The binder, a nanobody, covers a patch of β-strands and neighbouring loops on a PilZ domain-containing protein from Acidobacteriota, where exposed leucines lie among charged side chains. All structures and binding outcomes here are computed rather than measured.

Target sequence: MLVGNVILMGDRTSNDDSRGMSVRDRRFCIRYPFASDAVVLDLETGSRTEGVTSDLSMGGIFVCTSKPLPSNTRVRITLTRKDQKLDGLGMVRIVKPRIGMGIEFLDLEQPHYGVLRRWIEQLGKSR

Starting nanobody, numbered sequentially rather than by antibody convention: DVQLQASGGGSVQAGGSLRLSCVASQNLSNAKFTGWYRQVPGSQRERVALILGRVTDYAGSVEGRFTISRDNAKNSIYLQMNNLKPEDSAVYYCRASYDPDYWGQGTQVTVSS

Predicted structure:
């Protein structure tokens, strides 16, 4: 949930839809004004999954989608917000069926770490 | 503490080939990923090719020309570079990421037109 999202991603308790979801689940799937569009490419199969991000941190993201990829899938992530794009490699750590998936960043393109930090700051201000 | 020793750089003319090697002091199969990066003076280090478990990923600028491979028995990764271009000139670094990251010392590749 917080900075160091690996902890959040390792915790299945972050956890329901708006009626059947816990408070932590609501935080994963609430659309923020600064949410980005996500394209997640499964590097083994070539499958594409699209969604919107939530719970963005320097270590990872949660991607809201009804069709999350399996745990431990290696992926390429493209995040797009307005005119800015962030590309990198990641691994699916947590799967919440029909809700989404938590993805740990493995390696982002170096210029995009600055973009990521700026997006996280904007997300924090919007809350 | 993992030590990485990179080698195989050198000077070639455009269109030529080189093969980089990186030998690790420990088993590379335990890393989250391994691979090659490159850096030109005045620029940030950029990803070239990675092995992540059973899959590989390449920067678009090298796809089709470069091939990364791993030999677990020799604790080594390799980068076969074909059809080299002057823009491929850089110091090439190998990396193994276990949290923390370990880097080789670099090997210079120079491609002249």

The first mutant carries G53Y and D57S in CDR2. G53 only grazes target R74, while D57 forms a salt bridge with target R76 and rests against L89. The way I see it, the pair is a predicted loss for binding. No reliable pose emerges, so I can only suggest that tyrosine crowds the loop or that serine is too small to cover L89. The start remains the running best.

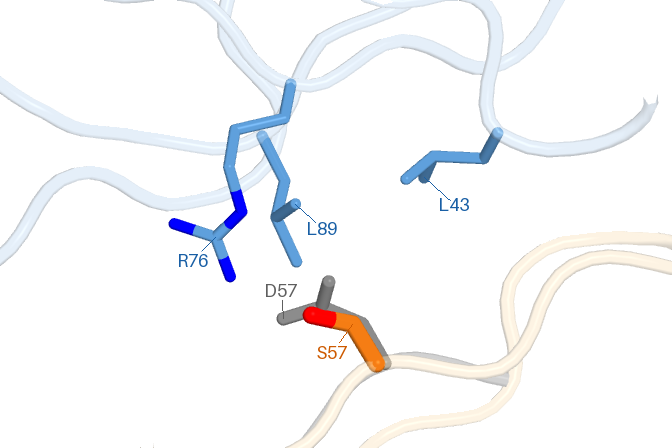
D57S laid onto the earlier pose, with the old side chain gray, the new one orange and target L43, R76 and L89 blue. The close-ups each come from a single predicted structure, whose polar contacts are dashed; a bond that most other predictions lack is treated as absent in the text.

Also in CDR2, L52N and R54Q replace a leucine lying against target R74 and L89 and an arginine paired with target E44. In this mutant, interaction is predicted to be strongly disfavoured. The binder cannot be placed with confidence, plausibly because the two amides give up a hydrophobic contact and a charge pair at once.

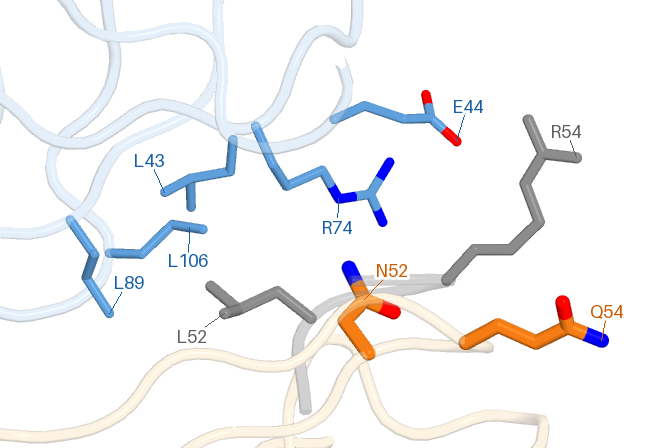
L52N and R54Q laid onto the earlier pose, near target E44, R74 and L89.

D99R reverses a CDR3 charge that sits close to the similarly negative target E104. With it, the binder is expected to hold the target about as firmly. The arginine only brushes E104, so apparently little comes of relieving that repulsion, and the substitution is not kept.

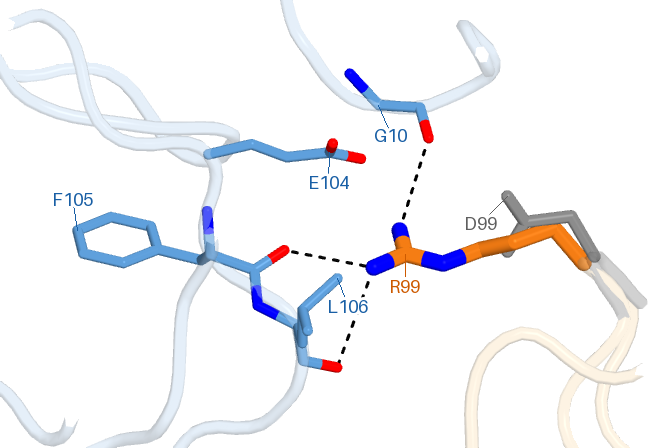
D99R beside target E104, F105 and L106.

F33R in CDR1 and L50M in CDR2 alter residues that lean on target L106 and L89, respectively. I read the prediction as a large loss for binding. There is no dependable pose, and although a charge against L106 is my first suspect, the methionine could contribute.

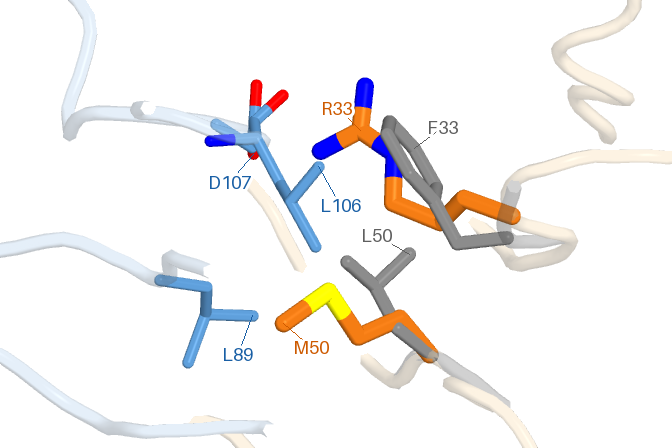
F33R and L50M laid onto the earlier pose, near target L89, L106 and D107.

L52F enlarges the side chain on target R74 and L89, while D99E lengthens the acid near target E104. Under this pair, the computed interaction is heavily disfavoured. The pose is too uncertain to tell crowding by the ring from repulsion between the acids.

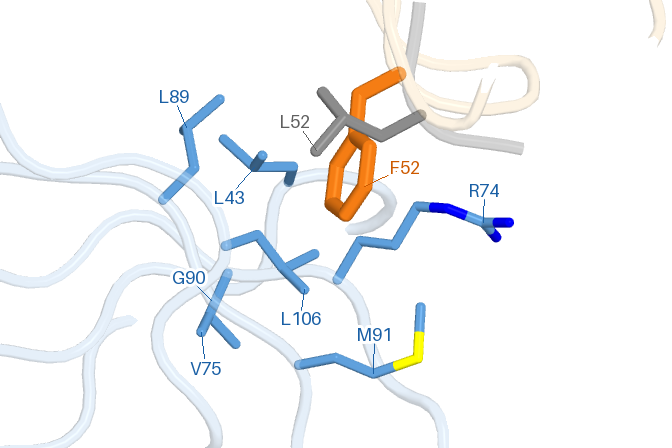
L52F among target L43, R74, L89 and L106.

K32D reverses a CDR1 lysine that bridges to target E104 but also lies near the positive target R93. With it, the binder is predicted to hold far less firmly. No trustworthy pose results. Since this substitution comes alone, I infer that pairing with E104 matters more than any repulsion from R93.

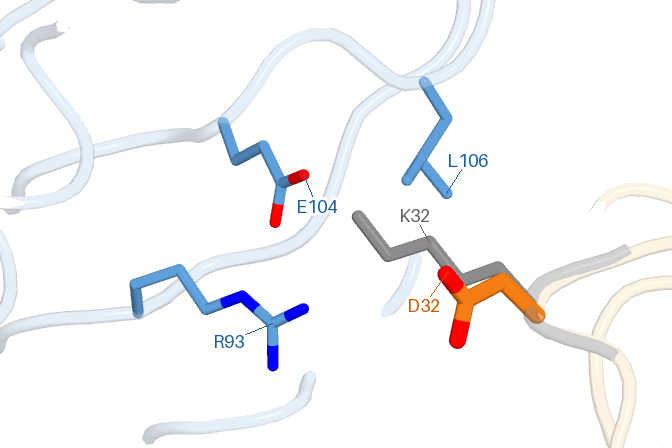
K32D laid onto the earlier pose, near target R93, E104 and L106.

F33L and L52F exchange side chain types between the binder position on target L106 and the one on target R74 and L89. To my eye, the predicted result is a non-event. F52 reaches target L43, R74, L89 and L106, but L33 makes only glancing contacts, and binder R47 and L50 come off L89. Gains and losses seem to cancel, and the start is still the running best.

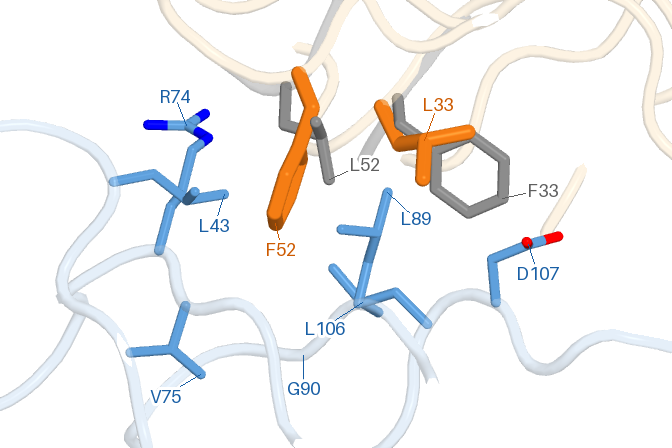
L52F and F33L with target L43, R74, L89 and L106.

P100N replaces a CDR3 proline that has no lasting contact with the target. Here, interaction is predicted to be favoured, and the mutant becomes the running best. N100 has no lasting contact either, but binder K32 now lies against target M91 and L106 and makes a backbone hydrogen bond to R74, while binder D99 no longer sits close to target E104. Removing the proline's constraint may let the loops settle differently.

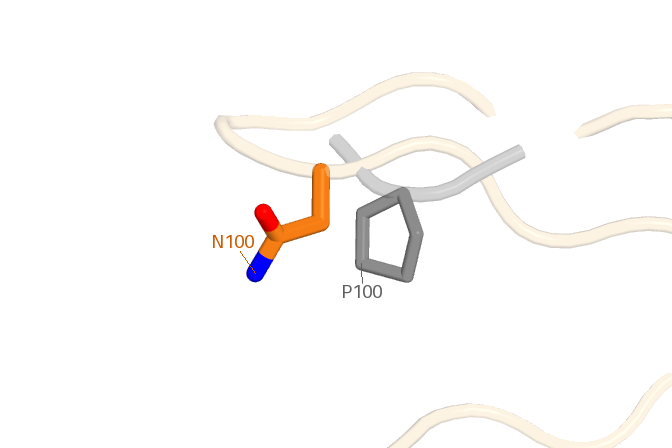
P100N, with no target residue near enough to draw.

On that background, F33Y adds a hydroxyl to the ring on target L106, and L52A trims the side chain on target R74 and L89. With both, the modelled binder holds much less firmly. Its placement is unreliable; a gap left by alanine, a poorly accommodated hydroxyl or both could be responsible.

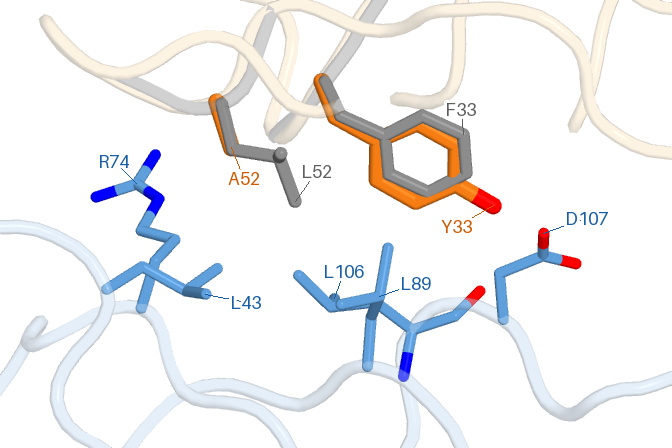
L52A and F33Y laid onto the earlier pose, near target R74, L89 and L106.

D57I replaces the CDR2 aspartate that pairs with target R76. As I see it, this is a predicted gain, and it joins P100N in the running best. Isoleucine settles against target L89, while binder R47 and R54 add packing against target E109 and E44, respectively. Covering a leucine is probably worth more here than a salt bridge competing with water.

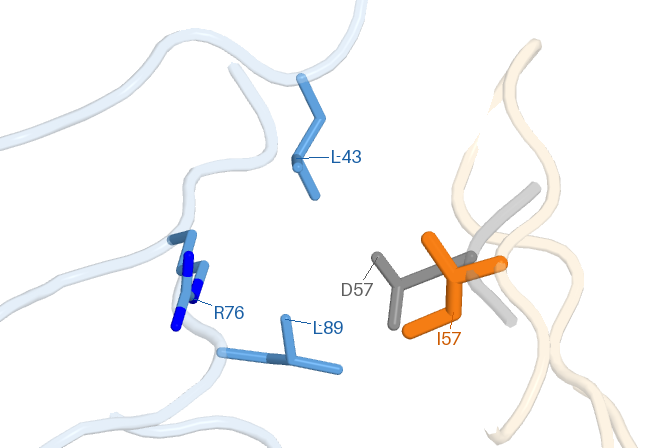
D57I beside target L43, R76 and L89.

I57T then swaps that isoleucine on target L89 for a smaller, polar residue that is also β-branched. Under this substitution, interaction is expected to be disfavoured. Threonine keeps no steady hold on the target, which suggests that the position needs nonpolar reach, and I57 stays.

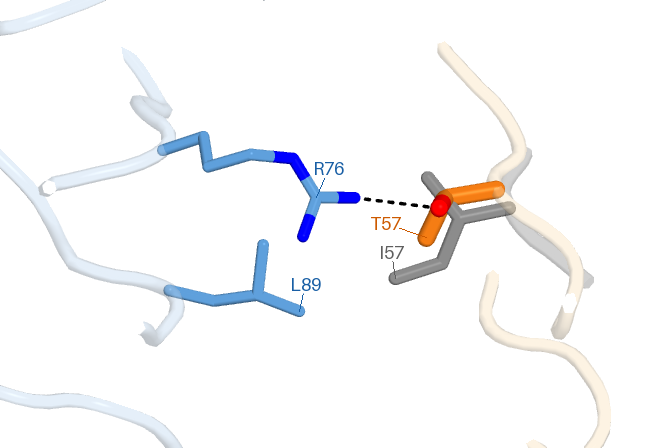
I57T beside target R76 and L89.

R54Q in CDR2 and R95S in CDR3 replace arginines that form salt bridges with target E44 and D107, respectively. With these, the predicted grip is far weaker. No convincing pose is found. Leaving two target acids short of partners is the likely cause, though I cannot divide the cost between them.

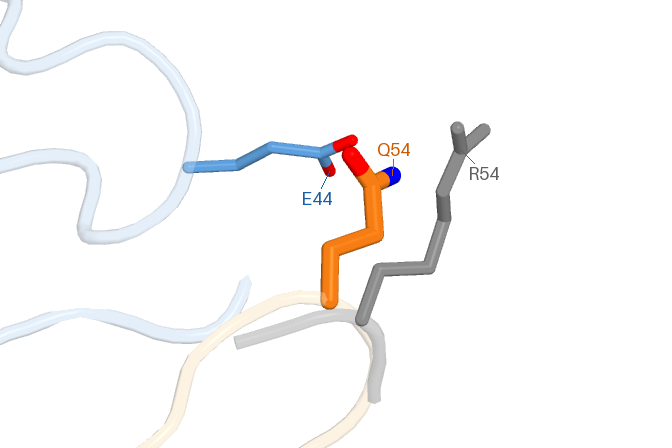
R54Q laid onto the earlier pose, near target E44.

G53S and R54Y change the glycine skimming target R74 and the arginine that lies along and pairs with target E44. I take this as a computed loss for binding. Serine gains packing against R74, but tyrosine hardly reaches E44, so the new contact apparently fails to repay the lost salt bridge.

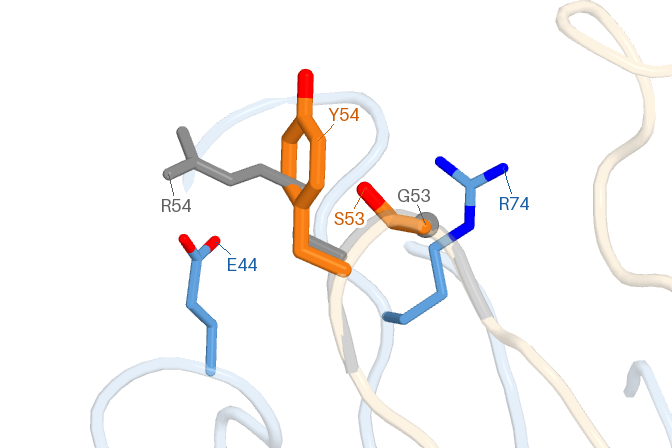
R54Y and G53S with target E44 and R74.

F33L changes the ring on target L106, and S97L replaces a CDR3 serine with no persistent target contact. Under this pair, modelled interaction is favoured, and both enter the running best. The pose shifts and both leucines meet L106. Binder A31 gains a backbone hydrogen bond to target R74, and binder I57 reaches target L43. Two leucines may enclose L106 better than one ring does, but neither substitution is tested alone.

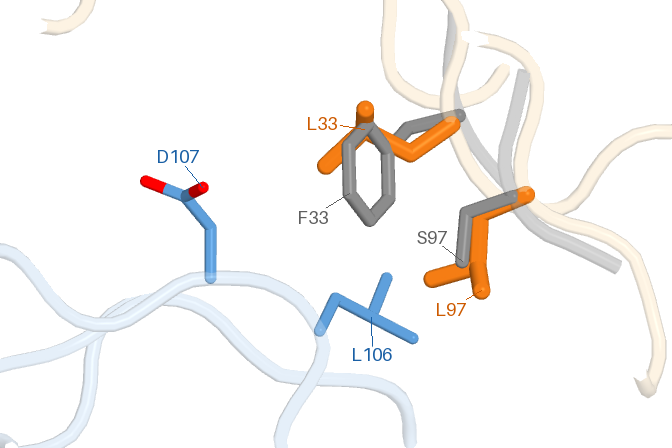
F33L and S97L near target L106 and D107, with the old binder laid onto the new pose.

L33Y and R54Y put tyrosines in place of the leucine on target L106 and the arginine paired with target E44. With them, the binder is predicted to hold far less firmly. The pose is unresolved, but a bulky polar ring at L106 and a missing charge at E44 would both fit the earlier mutants.

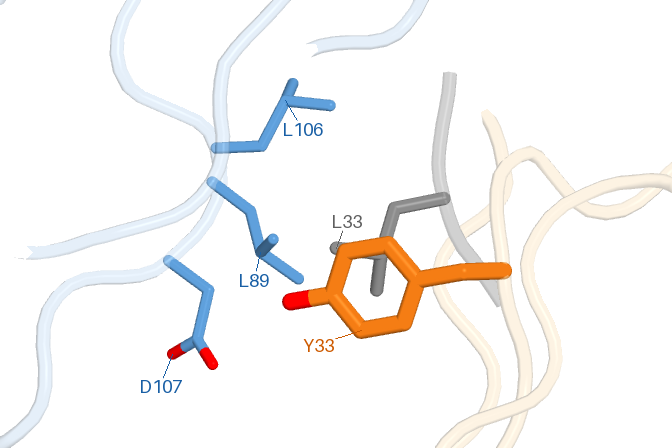
L33Y beside target L89, L106 and D107.

V55P replaces a CDR2 valine touching target L43 and E44. The way I see it, this is a non-event for predicted binding. Proline keeps the L43 contact, though the pose shifts, binder R47 loses its salt bridge to target E109 and binder I57 leaves target L89. The contacts do not explain why this costs so little. V55 is retained.

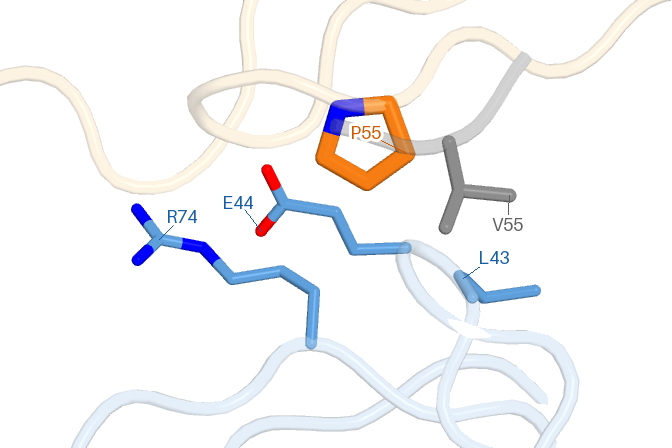
V55P with target L43, E44 and R74.

The best design overall carries F33L, D57I, S97L and P100N. It is predicted to bind far better than the start, with a confidently modelled interface.

Final sequence: DVQLQASGGGSVQAGGSLRLSCVASQNLSNAKLTGWYRQVPGSQRERVALILGRVTIYAGSVEGRFTISRDNAKNSIYLQMNNLKPEDSAVYYCRALYDNDYWGQGTQVTVSS

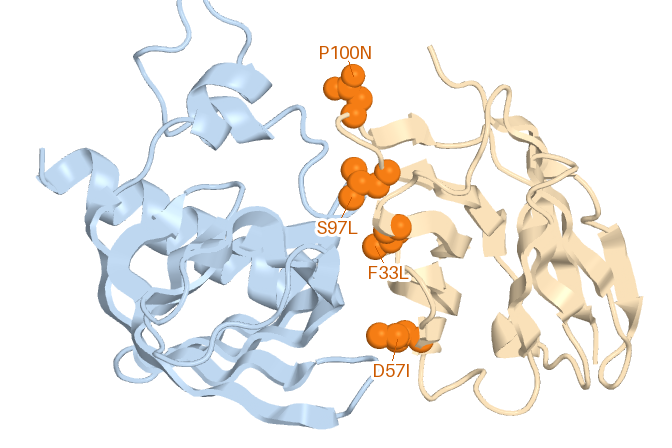
The final complex, with the target pale blue, the binder pale orange and the side chains that differ from the start as orange spheres.

On this target, the predictions favour aliphatic side chains over the exposed leucines: binder L33 and L97 on target L106, binder L52 on target L89, and binder I57 on target L43 and L89. Around that core they favour positive partners for the target's acids, with binder K32 facing E104, R54 facing E44 and R95 facing D107. Framework Y37 and R47 also engage target D107, though neither is varied. At binder position 100, asparagine is preferred to proline, probably through loop shape.

The predictions argue against an acid at binder position 32 and a small polar residue at 57. On the weaker evidence of paired substitutions, they also argue against arginine or tyrosine at 33, a small or polar residue at 52, and removing the arginines at 54 and 95.